A glutamate juts from a helix of the target, placing a negative charge beside a stretch of leucine, proline and methionine side chains. The target is a HigA family addiction module antidote protein from Gammaproteobacteria, and the binder is a helical miniprotein of 73 residues.

Target sequence: MNRMHNPPHPGELIKETMETLNLSARALAKALDVAPSTVQRLISGKSDISPEMAIRLSIVIGSSEQVWMGMQDAYDLWQARQSIDVSKLRKLDFA

Starting binder sequence: SIKEEVKRTVENQRKFLREEVEEVRKKGKISPQNAFMAYPVGEYIFKSYERQPVGGEESLKELLREMVEEMLQ

This is the structural model for those sequences.
Amino acid sequence: MNRMHNPPHPGELIKETMETLNLSARALAKALDVAPSTVQRLISGKSDISPEMAIRLSIVIGSSEQVWMGMQDAYDLWQARQSIDVSKLRKLDFA
Amino acid sequence: SIKEEVKRTVENQRKFLREEVEEVRKKGKISPQNAFMAYPVGEYIFKSYERQPVGGEESLKELLREMVEEMLQ
């Protein structure tokens, strides 16, 4: 996770999982106890994995809530690095 | 061609993933459900590599191993 270059949105992993298990968005939504539109927004990358969704995914699909949150964090950090100008930032001197 | 080399690299690593998962299953240390997670994790990584191949085959192999271990416990 932390070493992945330009990671895809974690919704792509959810989409890959659905393809592997031959699940529709409606079927996965039922398993996660959420609306089908919630799953559709995740797999299209229109919404992020919240901590609540990370818990649901860890129980229903597998892995852990820390892994799901870590994938989201890695994606968010990459996107942020593309948009921020760090050339003016300097480490503070604590001496 | 560069696209053909990327596809070959991905296919080599897909085969490697299948072999690693089978070895882990034979040892009985993980559940079948958790081992099954490795395949969608692998495809997620391969799509990223195909979109933007960085670091070549050895870097892809190392990333795959790390993510699969993390996902499988």

All structures here are predicted, and every binding outcome is computed from them rather than measured. Each candidate carries mutations made in the template, the best binder so far, which changes only when a candidate improves on it.

What happens when Lys47Leu puts a hydrocarbon side chain on the binder's second helix?

Result: The candidate is predicted to bind far more weakly. Lys47 lies against target Glu16 and forms a salt bridge with it, which leucine cannot do. Losing that pairing is a plausible cause, although the mutant has no reliable docked arrangement to inspect.

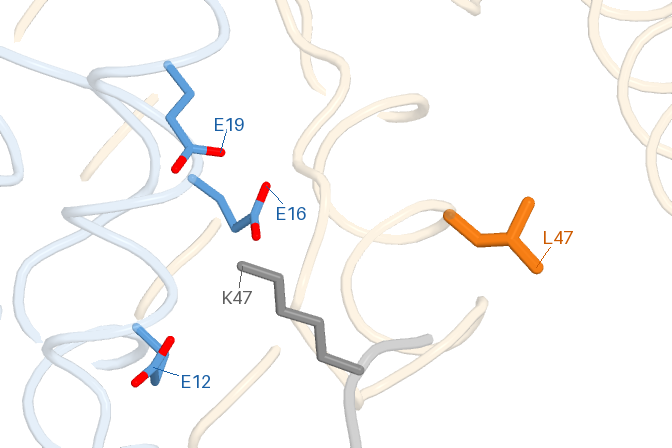
Lys47Leu is overlaid on the template's pose, with the old side chain gray, the new one orange, and target Glu12, Glu16 and Glu19 blue. Each close-up shows one of several predicted models, with close polar atoms joined by dashes; the text goes by what most predictions agree on, which may be fewer bonds.

How does Glu43Gln, a turn earlier on that helix, affect the binder?

Result: It is expected to hurt badly. Glu43 touches target Glu16 despite their like charges, so a neutral amide might seem a relief. Yet the mutant cannot be placed on the target with confidence, and the contacts do not explain why.

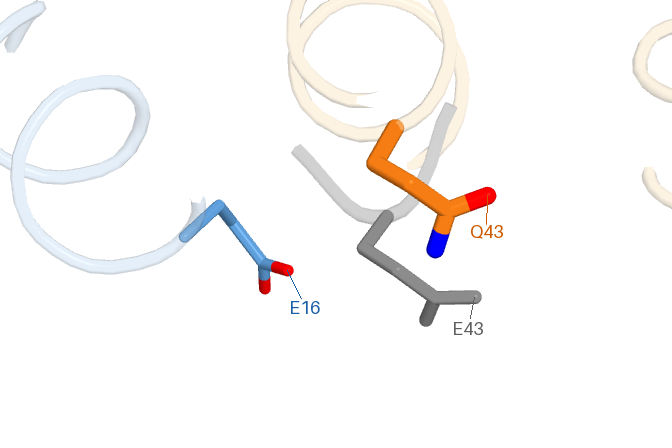
Glu43Gln is shown beside target Glu16.

What follows from Phe36Pro + Pro40Glu + Glu43Lys + Tyr44His, all on the second helix?

Result: Much weaker binding is predicted, with no dependable pose. In the template, Phe36 covers target Thr20 and Leu21, Pro40 and Glu43 meet target Glu16, and Tyr44 nestles among target Met4, Pro8, Leu13 and Met71. Proline may distort the helix, the new glutamate may repel the target's, and histidine offers less nonpolar surface, but no mutation can be blamed individually.

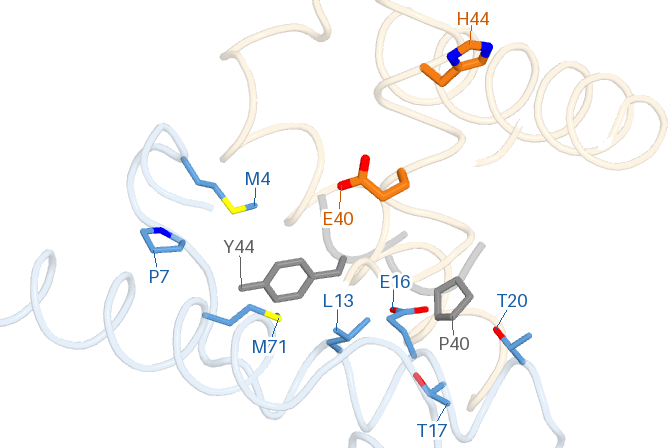
Tyr44His and Pro40Glu are overlaid on the template's pose near target Met4, Leu13, Glu16, Thr17 and Met71.

How does the binder fare with Lys47Asn, a short polar replacement?

Result: This mutation is expected to hurt greatly. Asparagine lacks the charge for a salt bridge to target Glu16, and the docking becomes uncertain. Together with the leucine result, this suggests that the starting binder depends on lysine's charge or reach.

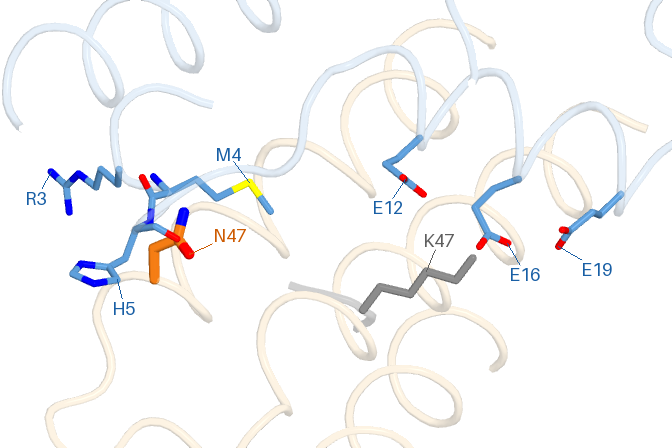
Lys47Asn is superimposed on the template's pose, with target residues including Glu12, Glu16 and Glu19.

What does Met71Ile do on the binder's third helix?

Result: The candidate is predicted to bind more tightly and becomes the template. Isoleucine rests on target Ser63 and Val67, as methionine does, and its stiffer, branched shape may seat better. Elsewhere, binder Tyr44 and Arg51 gain hydrogen bonds to target Met71 and His5, respectively, and binder Leu63 reaches target Met1.

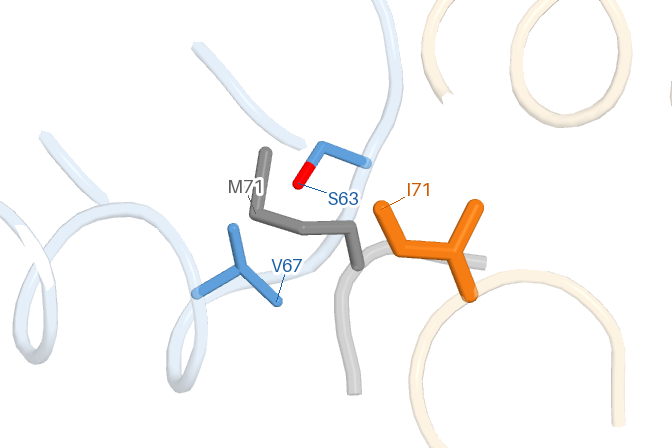
Met71Ile appears beside target Ser63 and Val67, with the old binder laid onto the new pose.

What if Ile71Asn makes that same position polar?

Result: Predicted binding is far weaker. Asparagine hydrogen-bonds to target Ser63 but gives up the packing against target Ser63 and Val67. The new bond apparently cannot compensate for the lost nonpolar fit.

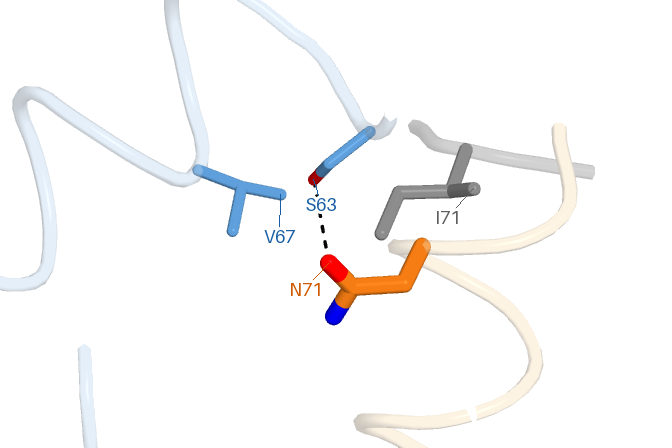
Ile71Asn is drawn with target Ser63 and Val67.

What is the effect of Leu63Met, also on the third helix?

Result: Though conservative, the swap is expected to hurt severely. Leu63 contacts target Met1 and Met4, whereas methionine keeps only the latter. Branched leucine may hold the target's N-terminal segment better, though contacts also shift elsewhere.

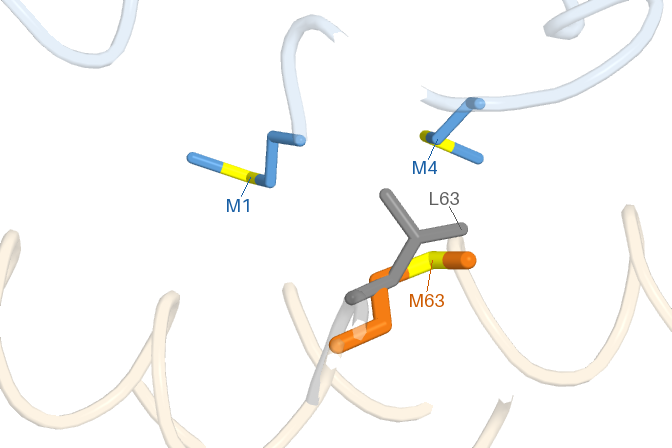
Leu63Met appears with target Met1 and Met4, with the old binder laid onto the new pose.

How does Pro40Gln, within the second helix, change things?

Result: It is expected to help, and it joins the template. Proline's contact with target Leu13 gives way to a hydrogen bond from glutamine to target Thr17. Binder Gln33 also gains bonds to the backbone of target Val60 and Ile61. Glutamine may both suit the threonine hydroxyl and steady the helix by restoring a backbone NH.

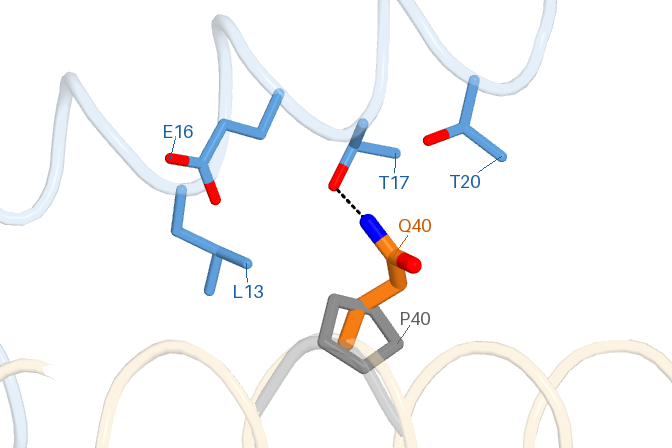
Pro40Gln is shown among target Leu13, Glu16, Thr17 and Thr20.

What comes of Glu70Leu, near the end of the third helix?

Result: Predicted binding is essentially unchanged, so the template stays. Leucine keeps the backbone hydrogen bond to target Ser64 and adds packing against target Gln66 and Val67. That gain may be offset as binder Phe36 leaves target Thr17 and binder Ile45 leaves target Met1.

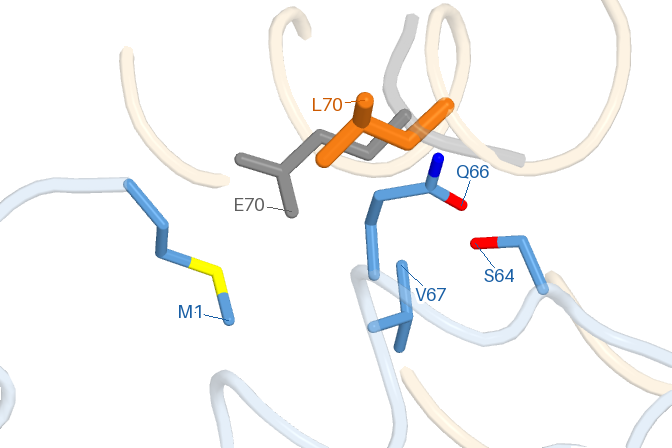
Glu70Leu is drawn with target Met1, Ser64, Gln66 and Val67.

What does Thr9Ile do on the binder's first helix?

Result: It is expected to make little difference and is not adopted. Neither threonine nor isoleucine makes lasting contact with the target here, which fits the neutral outcome.

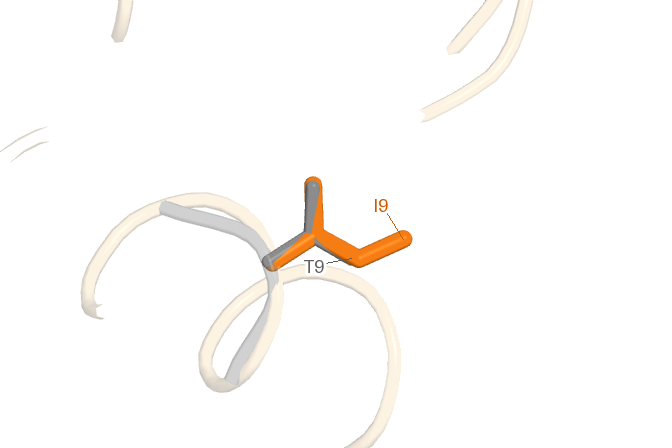
Thr9Ile is shown with no target residue near enough to draw.

How does Thr9Ile + Glu43Lys + Glu70Leu + Leu72Ile, spanning all three helices, compare?

Result: Tighter binding is predicted, and all four mutations enter the template. Glu43 has no persistent partner by this stage, whereas Lys43 forms a salt bridge with target Glu16. Leu70 again meets target Gln66 and Val67, positions 9 and 72 stay off the interface, and binder Glu66 gains a salt bridge to target Arg3. Since Thr9Ile and Glu70Leu are each neutral alone, Lys43 is an appealing explanation, but Leu72Ile or a joint effect cannot be excluded.

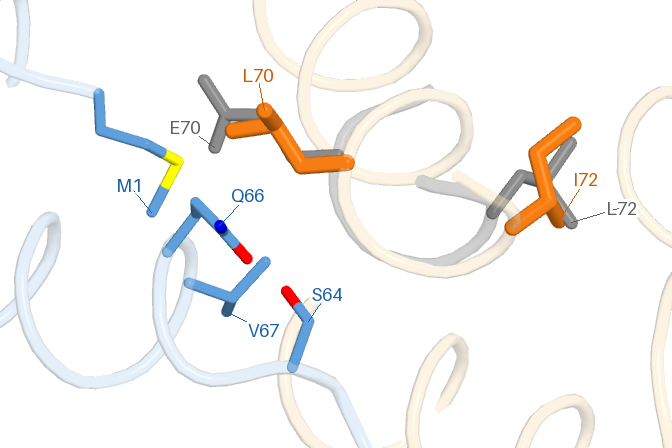
Glu70Leu and Leu72Ile appear with target Met1, Ser64, Gln66 and Val67.

What happens with Gln40Arg + Glu66Val + Leu70Ser + Ile71Phe, on the second and third helices?

Result: The set is expected to hurt greatly. Arg40 trades the hydrogen bond to target Thr17 for a salt bridge with target Glu16. Val66 loses the links to target Met1 and Arg3, and Ser70 only grazes target Val67, while Phe71 contacts target Ser63 and Val67. The losses may outweigh the new pairing, but their shares cannot be separated.

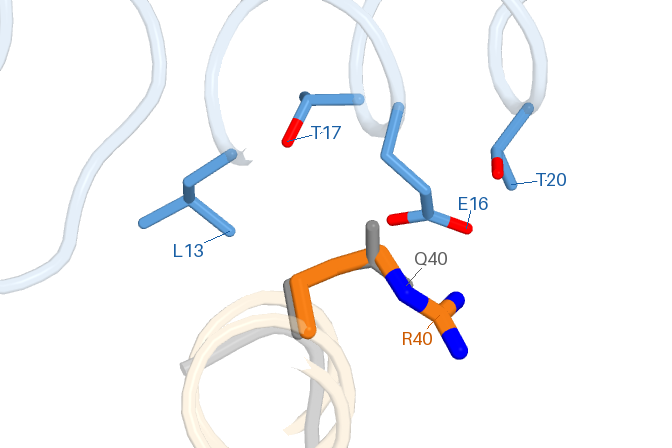
Gln40Arg is shown near target Leu13, Glu16, Thr17 and Thr20.

What does Gln52Phe do in the loop after the second helix?

Result: The candidate is predicted to bind much more weakly. Gln52 fits against target His5, Asn6 and Trp78, but phenylalanine retains only the histidine. A rigid ring seems less suited to this partly polar corner than a flexible amide.

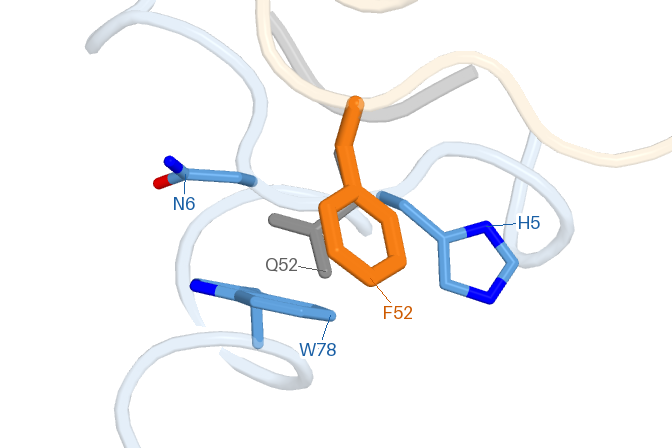
Gln52Phe is drawn beside target His5, Asn6 and Trp78.

How does Tyr44Arg + Val54Ala + Glu66Thr + Leu70Arg, running from the second helix to the third, turn out?

Result: Far weaker binding is predicted, and no trustworthy complex emerges. In the template, Tyr44 fills a largely nonpolar pocket around target Pro8 and Leu13, Val54 touches target His5, Glu66 pairs with target Arg3, and Leu70 covers target Val67. Arginine probably suits the nonpolar sites poorly, though any of the four mutations could contribute.

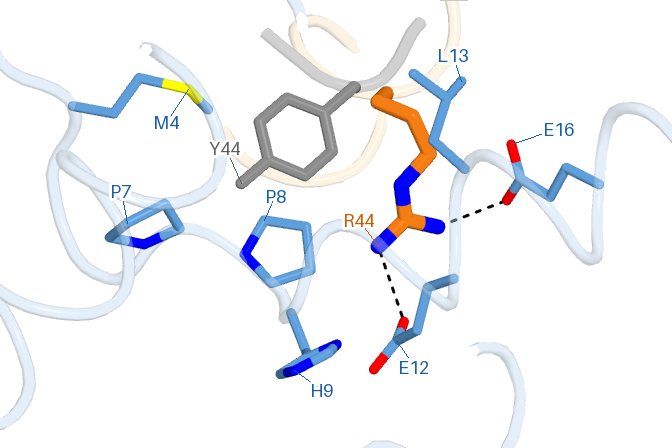
Tyr44Arg appears among target residues including Met4, Pro7, Pro8 and Leu13.

What if Val41Phe enlarges a side chain on the second helix?

Result: It is expected to hurt badly. Valine touches target Val67, and phenylalanine additionally reaches target Leu13, Ser63, Trp68 and Met71. However, binder Gln33 and Ser48 lose contacts on either side, suggesting that the ring wedges the helix out of position. A residue can touch more of the target while the overall fit worsens.

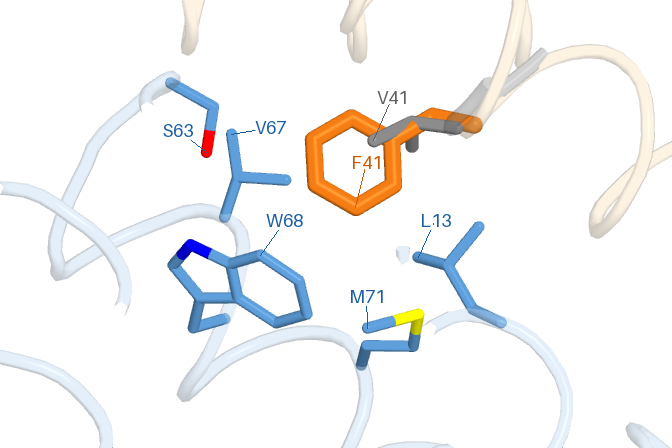
Val41Phe is shown with target Leu13, Ser63, Val67, Trp68 and Met71.

How does the third helix respond to Ile71Tyr?

Result: Predicted binding weakens sharply. Tyrosine keeps isoleucine's contact with target Ser63 and adds a hydrogen bond to it, but binder Tyr44 loses target Pro7 and Pro10. The bulkier ring may shift the binder, and as with asparagine, bonding to the serine appears insufficient.

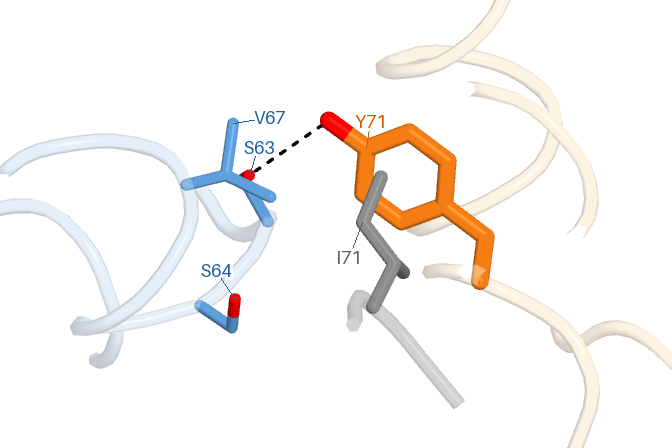
Ile71Tyr is drawn near target Ser63, Ser64 and Val67.

What follows when Arg51Ala shortens a side chain at the end of the second helix?

Result: The candidate is predicted to bind more weakly. Arg51 hydrogen-bonds to the backbone and side chain of target Asn6 and lies against target Pro8. Alanine scarcely reaches that asparagine, which probably loosens the hold on the target's loop.

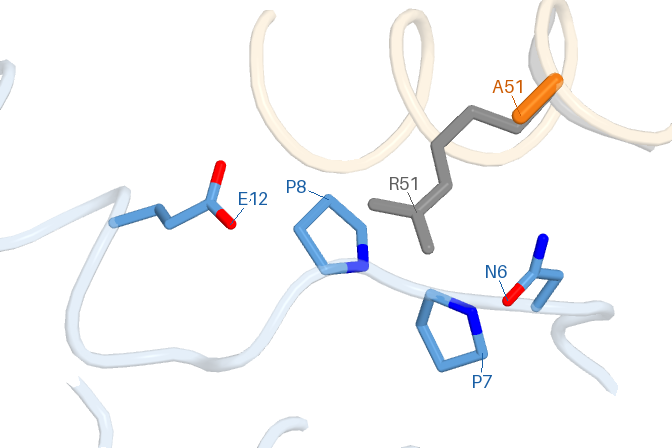
Arg51Ala appears with target Asn6, Pro7, Pro8 and Glu12.

What is the effect of Gln33Ser + Gln40Phe + Tyr44Trp + Glu66Lys, on the second and third helices?

Result: Together they are expected to hurt severely. Ser33 loses the bonds to the backbone of target Val60 and Ile61, and Phe40 replaces the bond to target Thr17 with packing. Trp44 still bonds to target Pro8 but leaves target Pro10 and Leu13, while Lys66 forfeits the salt bridge to target Arg3. Lost polar pairings may explain much of this, though no mutation is isolated.

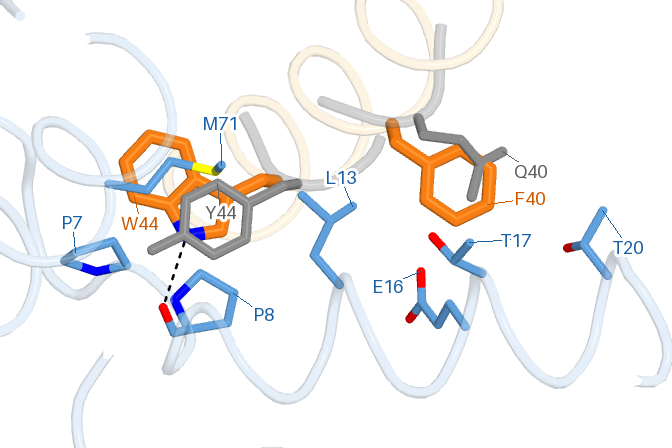
Tyr44Trp and Gln40Phe are shown with target residues including Pro8, Leu13, Thr17 and Met71.

The best design overall is the template carrying Thr9Ile + Pro40Gln + Glu43Lys + Glu70Leu + Met71Ile + Leu72Ile. It is predicted to bind far more tightly than the starting binder, with a confidently modelled interface.

Final binder sequence: SIKEEVKRIVENQRKFLREEVEEVRKKGKISPQNAFMAYQVGKYIFKSYERQPVGGEESLKELLREMVELIIQ

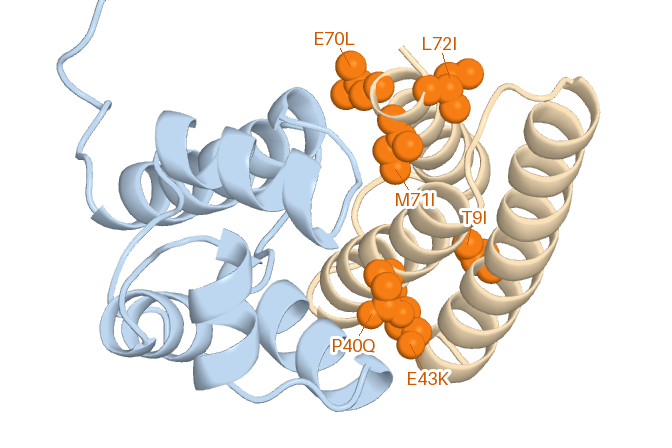
The final complex shows the target in pale blue and the binder in pale orange, with side chains that differ from the start as orange spheres.

For this target, the predictions favor a binder whose second helix carries a snug nonpolar center. Tyr44 sits among target Met4, Pro7, Pro8, Pro10, Leu13 and Met71, with a small Val41 against target Val67. Binder Phe36 and Met37 extend this surface to target Leu21 and Trp68. On the third helix, branched aliphatic side chains are preferred: Leu63 against target Met1 and Met4, and Ile71 against target Ser63.

Around that center, the predictions favor polar side chains with enough reach: Gln40 for target Thr17, and Arg51 and Gln52 for the loop around target Asn6. The model also pairs binder Gln33 with the target backbone, binder Lys43 with target Glu16, and binder Glu66 with target Arg3, although none of these pairings is tested alone. Binder Lys47 matters in the starting design but has no steady contact in the final one.

The predictions argue against aromatic bulk at binder positions 41, 52 and 71, and against asparagine at 71, methionine at 63 or alanine at 51. An added contact is worth pursuing only if the rest of the modelled interface stays well seated.